Side-chain requirements for a minibinder against an SMI1/KNR4 family protein

An extended stretch of protein chain poses two chemical problems for a binder: its backbone needs hydrogen-bond partners, and its nonpolar side chains need shelter from water. The site on this SMI1/KNR4 family protein from Photobacterium damselae combined such a stretch, at the C-terminal end of the sequence, with a neighbouring surface of acidic and hydrophobic residues.

Target sequence: MDKIREKLVSLGVNLHFLENESIYKVSNELPDKILMVIMSYRHSIIFENEIIYKPQYKTSLEDSNGDLSLETLWGLEDGNLNIFKLNDSLYHIGASKDYISIGESFGGNHVCLSKKDEGVYFFEHESEIIYKIFDSVDCFFDSLCIKNIDDKTKNMVAKSITLKF

Starting 68-residue minibinder: MIKIRSPHPNPEIVEIMKKKYRKLKRKIYFGEDVTPEELEFYFQLKRALTLVYKKRKFKSFELELERR

Modelled complex:
Amino acid sequence: MDKIREKLVSLGVNLHFLENESIYKVSNELPDKILMVIMSYRHSIIFENEIIYKPQYKTSLEDSNGDLSLETLWGLEDGNLNIFKLNDSLYHIGASKDYISIGESFGGNHVCLSKKDEGVYFFEHESEIIYKIFDSVDCFFDSLCIKNIDDKTKNMVAKSITLKF
Amino acid sequence: MIKIRSPHPNPEIVEIMKKKYRKLKRKIYFGEDVTPEELEFYFQLKRALTLVYKKRKFKSFELELERR
């Protein structure tokens, strides 16, 4: 069993549903090592639960528990969560082409793989600083877990919000 | 129906907001029909959660909750 796919199932992803979409274009614009990662799940993923991890290397962006988050993994399907579209947008605003975003952390920051090494990186979009967070993709995926939530909040649903600044 | 009003949502309220945010995001991006009200709610939640992430205070926020 693919270790990435096994991890994603443990995080609540229904890969059988995602595999039913057979219309994916595979571009040869991705390095093989990065393509192998994306091919493990193919379709984009927006997690139903908050996914958290403790980076191997600190970024100062961690919450009070030392956690960063993962909200979305980009996919190969046509649309707004397509990995090529997302990375083209990043490159147009000046992000280095040495990095390929594979997903979005909470706050609009990106989890990236490097074309130059095996590291996993965190791109903070406002400052445009890039941080190494893991030595490898395997380390990154191994670190992912579902954030435990309080029993008091499990059954509560937000219905509306009004903001004043 | 419960109304929360404060300048700074506590961690439990933030978790409820995040859960709804993800549900709306999945609805918007994965092809379900979305009402204009749902789209507006999504963007307001995104904005609120971004300010929480940046550790900024609101002048105020008001959140309506329902036990399901």

All structures, and all judgments that binding rose, fell or held steady, were computed rather than measured. In the starting model, the binder's last strand paired with the target's segment from Asn155 to Lys164, while two helices covered that segment and the adjoining surface. Each variant carried several swaps in the binder and was compared with the parent, the best design up to that point.

The model suggested that leucine in place of Ile16, with aspartate in place of Leu65, left affinity lower than before. Both original residues, one on the first helix and one on the strand, had rested against the target's Met156 and Ala158. Leu16 shifted toward target Ile161, and Asp65 found no lasting partner. Uncovering the nonpolar methionine may have contributed to the loss.

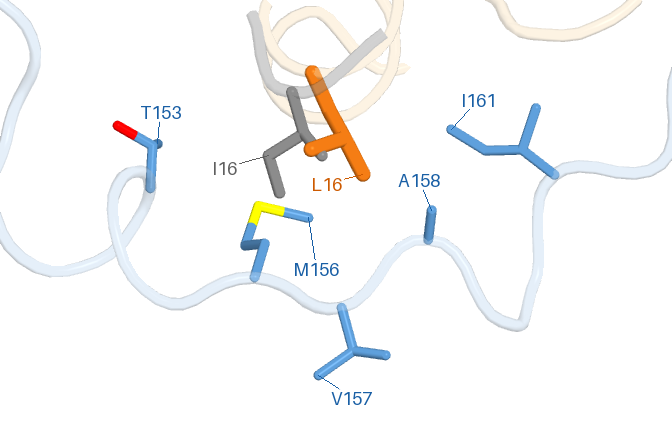
Leucine in place of Ile16 near target Thr153, Met156, Ala158 and Ile161, with the old side chain gray, the new one orange and target residues blue. Dashes in these pictures mark polar contacts in a single prediction; the description keeps to bonds found in a majority of the models.

For the variant with leucine in place of Glu12, tyrosine in place of Ile16 and leucine in place of Phe30, predicted binding was far weaker than the parent's. These first-helix positions had reached from the target's Thr153 to its hydrophobic patch around Ile46 and Leu81. The variant could not be placed reliably on the target, so no new contacts could explain the result.

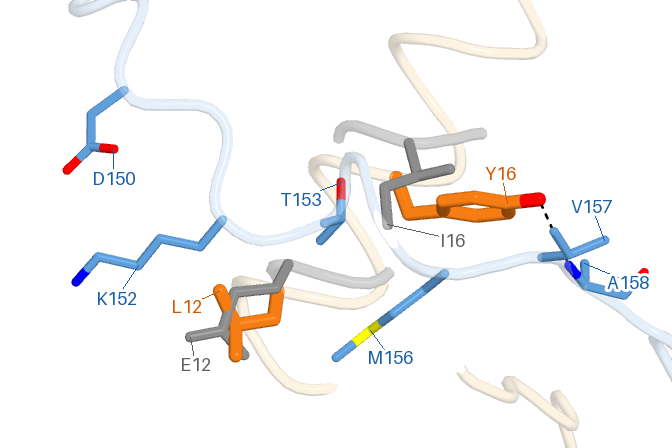
Tyrosine in place of Ile16 and leucine in place of Glu12, near target Asp150, Lys152, Thr153 and Met156.

The likely effect of methionine in place of Ile2, isoleucine in place of Tyr53 and alanine in place of Phe61 was that binding became neither stronger nor weaker. Position 2 still only grazed the target. Ile53 kept contact with target Phe106 but lacked the hydrogen bond to Asn109, and Ala61 reached target Ile161 but not Leu163. Neither aromatic ring appeared essential.

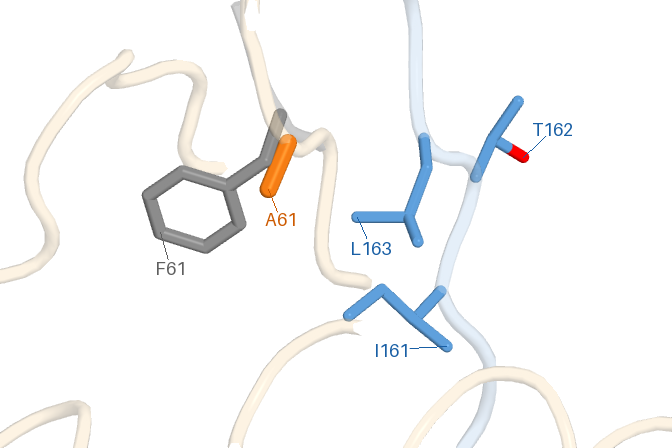
Alanine in place of Phe61, beside target Ile161, Thr162 and Leu163.

In short, valine in place of Arg22, tyrosine in place of Phe58 and leucine in place of Glu64 brought no predicted change. Val22 exchanged the target's Glu48 to Glu50 loop for Phe106, and Tyr58 stayed against target Phe165. Leu64 preserved the strand's hydrogen bonds to target Lys159 and Ser160, which involved only backbone atoms.

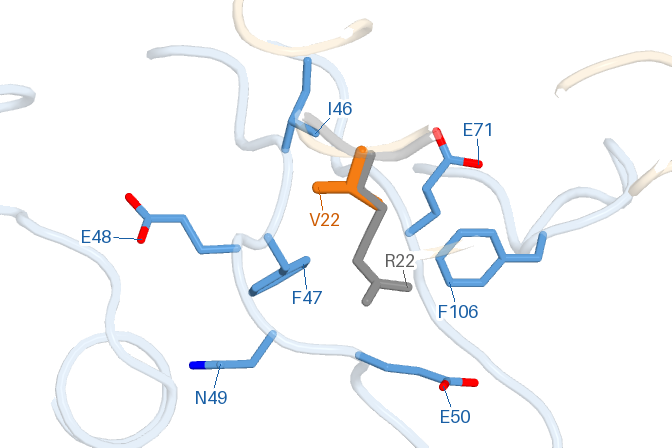
Valine in place of Arg22, with target Glu48, Asn49, Glu50 and Phe106.

Leucine in place of Arg47, glutamine in place of Tyr53 and valine in place of Arg68 were evaluated together, and the computed call was favorable. Leu47 offered a wholly nonpolar side chain to target Leu163 and Phe165, where a charged one had been. Gln53 hydrogen-bonded to the backbone of target Phe106, and Val68, a residue type suited to extended chains, lay against target Asn155 and Val157. Any of these might have helped, and all three passed into the new parent.

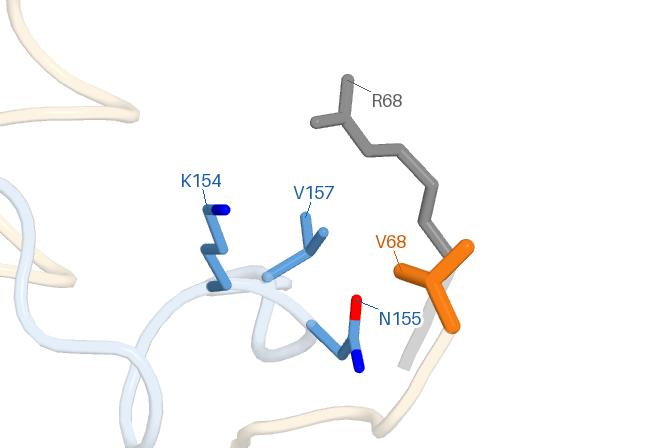
Valine in place of Arg68, beside target Lys154, Asn155 and Val157.

According to the model, lysine in place of Phe30 and aspartate in place of Glu66 left affinity lower than before. The phenyl ring had covered the target's His43, Ile46 and Leu81, a largely nonpolar patch on which lysine did not settle. The shorter Asp66 kept its backbone pairing but lost the salt bridge to target Lys159. Either loss could have mattered.

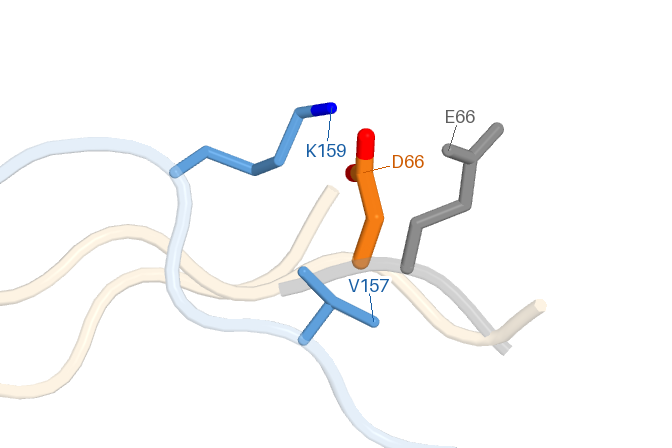
Aspartate in place of Glu66, beside target Val157 and Lys159.

The variant carrying glycine in place of Phe30 and phenylalanine in place of Leu49 was predicted to bind more weakly than the parent. Phe49 met target Phe106 as leucine had, whereas glycine vacated the patch around target Ile46. Glycine also tends to destabilize helices, making it the more plausible cause.

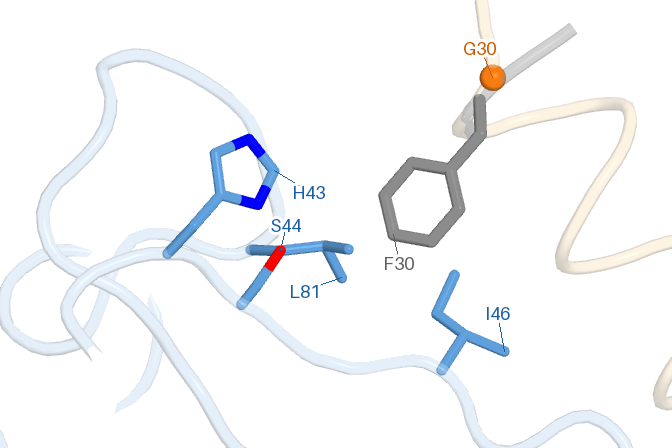
Glycine in place of Phe30, facing target His43, Ile46 and Leu81.

The expected effect of asparagine in place of Phe30, alanine in place of Phe41 and lysine in place of Arg67 was much weaker binding. Phe41, on the second helix, had spanned the target from Ala158 to Ile161, but alanine scarcely reached the last of these. Asn30 made no stable contact, while Lys67 remained on target Met156. Removing two large hydrophobic contacts at once probably accounted for the size of the drop.

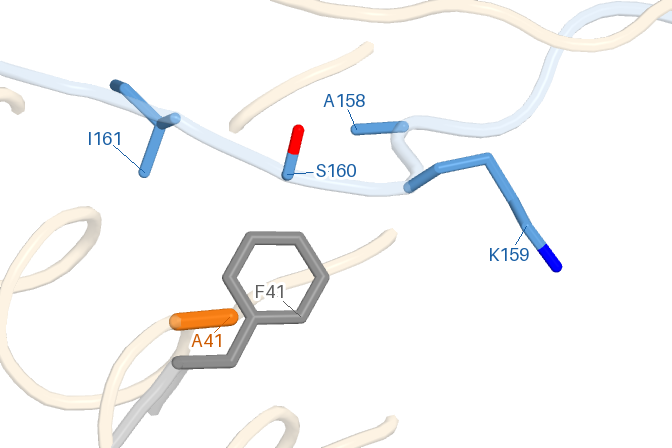
Alanine in place of Phe41, opposite target Ala158 to Ile161.

For histidine in place of Tyr21 and leucine in place of Phe30, the prediction was essentially no change. His21 stayed against target Phe106 without tyrosine's hydrogen bond to Glu71. Leu30 only brushed target Ile46, so the contacts did little to explain the tolerance, although leucine's nonpolar, helix-favoring character may have sufficed.

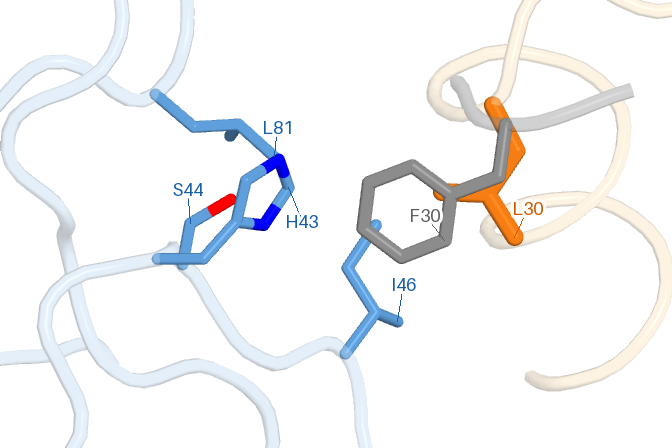
Leucine in place of Phe30, facing target His43, Ile46 and Leu81.

When alanine in place of Arg26 and aspartate in place of Glu64 were evaluated, the computed verdict was strongly unfavorable. No trustworthy bound arrangement emerged. In the parent, Arg26 had hydrogen-bonded to the backbone of target Ile46 and leaned on Glu48, while Glu64 lay in the paired strand. Alanine cannot make that side-chain bond and aspartate forms strands poorly, so either swap could have been responsible.

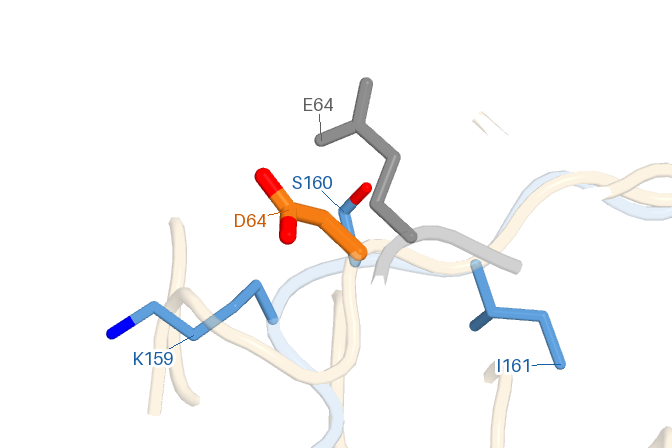
Aspartate in place of Glu64, laid onto the parent's pose beside target Lys159, Ser160 and Ile161.

The model suggested that arginine in place of Glu64 and phenylalanine in place of Leu65 left affinity about where it was. Backbone pairing with target Lys159 and Ser160 survived the charge reversal, implying that position 64 did not need an acid. Phe65 lost touch with target Ala158 but still gave Met156 a hydrophobic neighbour.

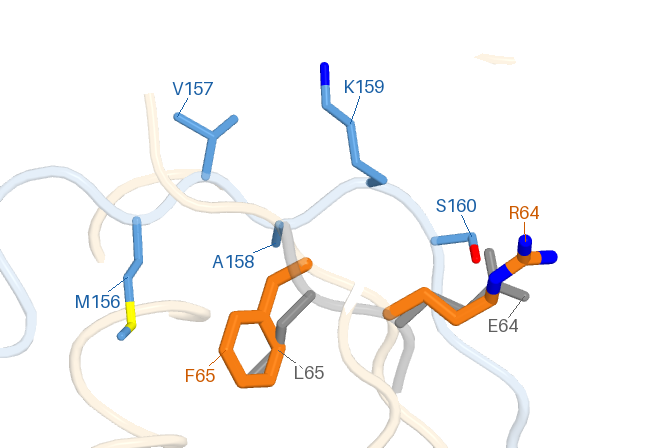
Arginine in place of Glu64 and phenylalanine in place of Leu65, along target Met156 to Ser160.

With leucine in place of Ile16, aspartate in place of Phe41 and tryptophan in place of Phe61, modelled binding was weaker than the parent's. Leu16 no longer reached target Ala158, and Trp61 moved from target Ile161 to Leu163. Asp41 retained only target Ser160, putting a charge where a ring had sheltered nonpolar surface. Thinner cover over the target's Ala158 and Ile161 was a plausible explanation.

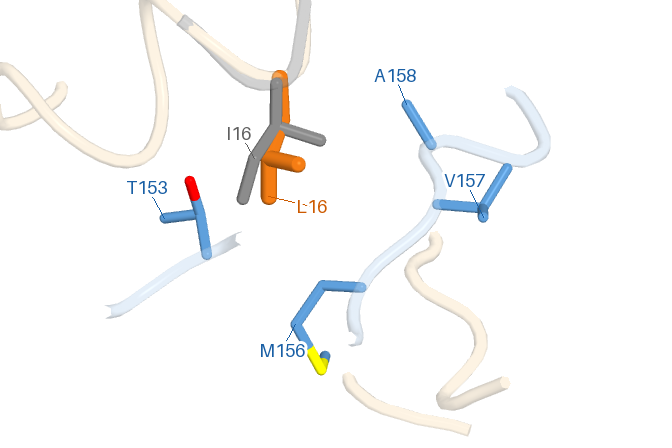
Leucine in place of Ile16, near target Thr153, Met156 and Ala158.

The likely effect of isoleucine in place of Tyr21, asparagine in place of Arg22 and methionine in place of Leu65 was neither a gain nor a loss in binding. Ile21 and Asn22 made only glancing contacts, giving up hydrogen bonds to target Glu71 and Glu48, while Met65 stayed on target Met156. New salt bridges from the binder's Lys46 to target Glu71 and Glu104 may have compensated.

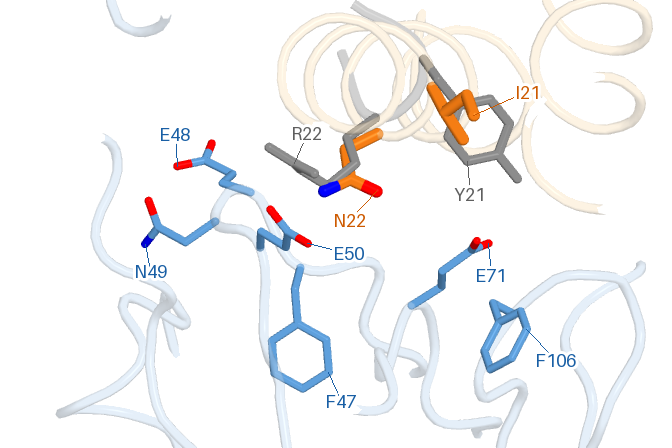
Asparagine in place of Arg22 and isoleucine in place of Tyr21, with target Glu48, Glu50, Glu71 and Phe106.

Put briefly, phenylalanine in place of Ile16 and leucine in place of Ser60 meant worse predicted binding. Leu60 kept its backbone bond to target Lys164 and added side-chain contact there. Phe16 lost target Met156, and the binder's nearby Glu12 and Lys19 lost their hold on target Thr153 and Lys154, suggesting that the ring was too bulky for this junction.

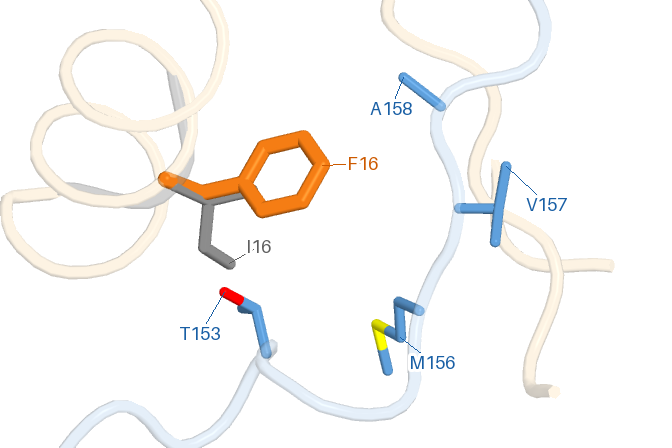
Phenylalanine in place of Ile16, near target Thr153, Met156 and Ala158.

Glutamate in place of Ile16, arginine in place of Lys18 and histidine in place of Ser60 were assessed together, and the prediction was strongly unfavorable. Glu16 gained a hydrogen bond to the backbone of target Ala158 but left Thr153 and Met156, probably a poor exchange given the cost of burying a charge. Arg18 lost lysine's salt bridge to target Glu50, while His60 remained paired with target Lys164.

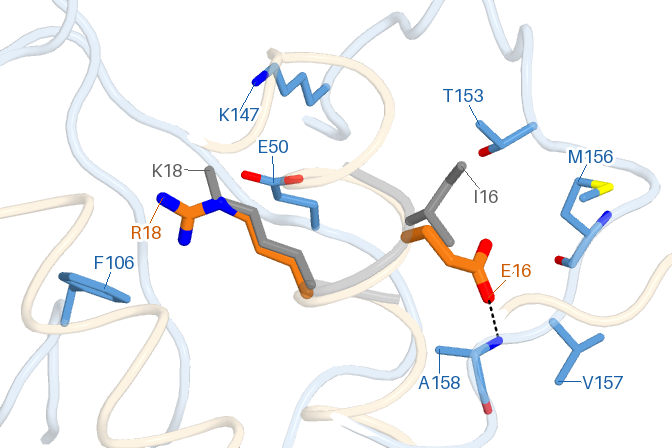
Glutamate in place of Ile16 and arginine in place of Lys18, with target Glu50, Lys147, Met156 and Ala158.

The model indicated that tryptophan in place of Leu51 and isoleucine in place of Leu63 left affinity higher than before. Their target partners, Phe165 and Ile161 respectively, were unchanged. The broad indole may have covered the phenyl ring better, and β-branched isoleucine may have steadied the strand. The binder's Arg56 also gained a salt bridge to target Glu126. Both swaps were carried into the new parent, their separate contributions unknown.

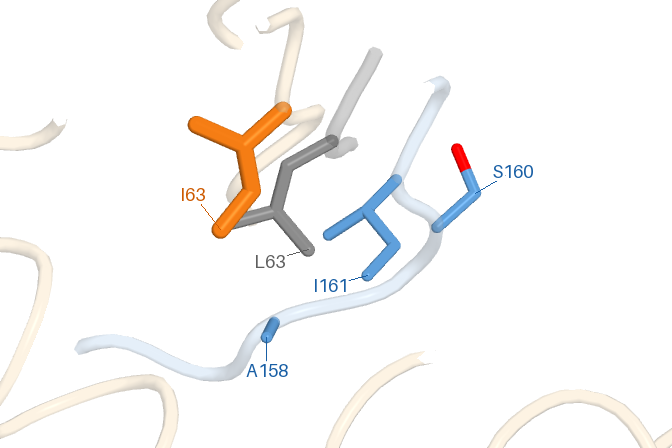
Isoleucine in place of Leu63, beside target Ala158, Ser160 and Ile161.

For the variant with arginine in place of Lys18, phenylalanine in place of Ala48 and leucine in place of Ile63, computed binding was far weaker than the parent's. Salt bridges from binder positions 18 and 15 to target Glu50 and Lys147 disappeared. Phe48 reached target Ile161 as well as Leu163, possibly crowding a space suited to alanine. Leu63 still met target Ile161 and had served in earlier parents, so it seemed unlikely to explain the whole drop.

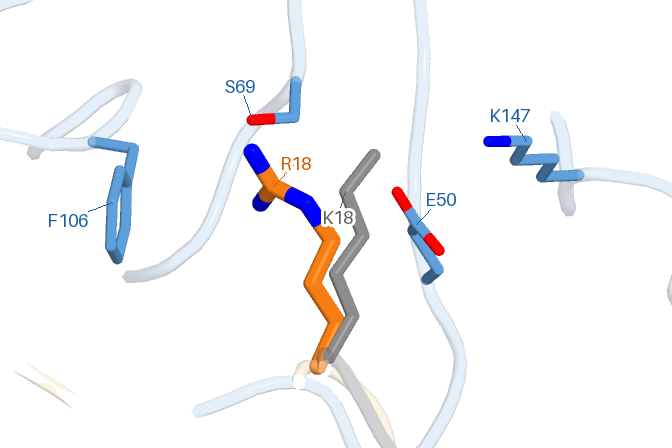
Arginine in place of Lys18, with target Glu50, Ser69, Phe106 and Lys147.

The expected effect of tyrosine in place of Glu15 and lysine in place of Ile63 was that binding became much weaker. Tyr15 traded the salt bridge with target Lys147 for contact with Ile149, Thr153 and Lys154. Lys63 still touched target Ile161 but brought a charge to that hydrophobic neighbourhood. Both swaps could have been costly.

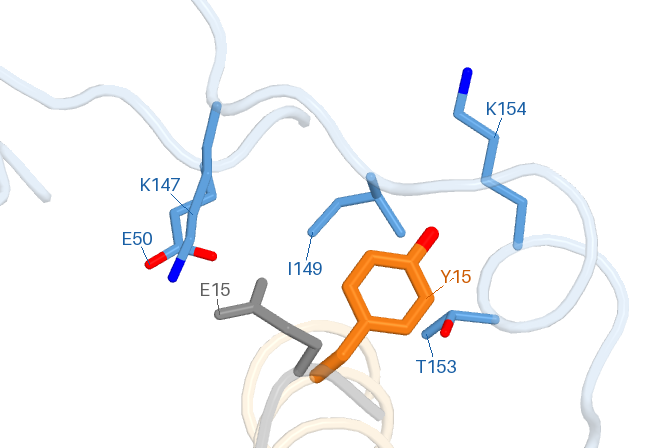
Tyrosine in place of Glu15, with target Lys147, Ile149, Thr153 and Lys154.

The best design overall carried Leu47, Trp51, Gln53, Ile63 and Val68. It was predicted to bind far better than the starting design, and its interface was modelled with confidence.

Final sequence: MIKIRSPHPNPEIVEIMKKKYRKLKRKIYFGEDVTPEELEFYFQLKLALTWVQKKRKFKSFEIELERV

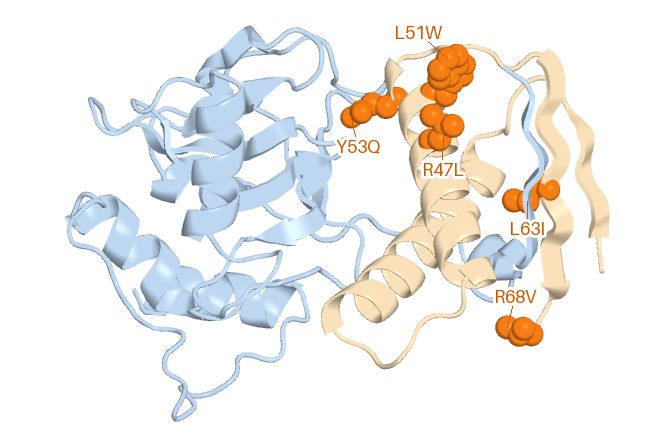
The final complex, with the target pale blue, the binder pale orange and side chains that differ from the start as orange spheres.

Taken together, the predictions favored a binder that paired its strand with the target's C-terminal segment and surrounded that segment's Met156, Ala158, Ile161, Leu163 and Phe165 with nonpolar side chains. On the binder, this meant isoleucine at 16, phenylalanine at 41, leucine at 47, a small residue at 48, tryptophan at 51, β-branched residues at 63 and 68, and leucine, methionine or phenylalanine at 65. The adjoining surface favored phenylalanine or leucine at binder position 30, together with the binder's Glu15, Lys18, Arg26 and Gln53. Binder positions 21, 22, 58 and 61 appeared more permissive, and 64 accepted leucine or arginine.

The predictions argued against replacing Ile16, putting polar or very small residues at 30 or 41, adding bulk at 48, introducing charge at 63 or 65, placing aspartate in the paired strand, or giving up the polar contacts of 15, 18 and 26. Because no swap was tested alone, each of these preferences remained an inference from combined changes.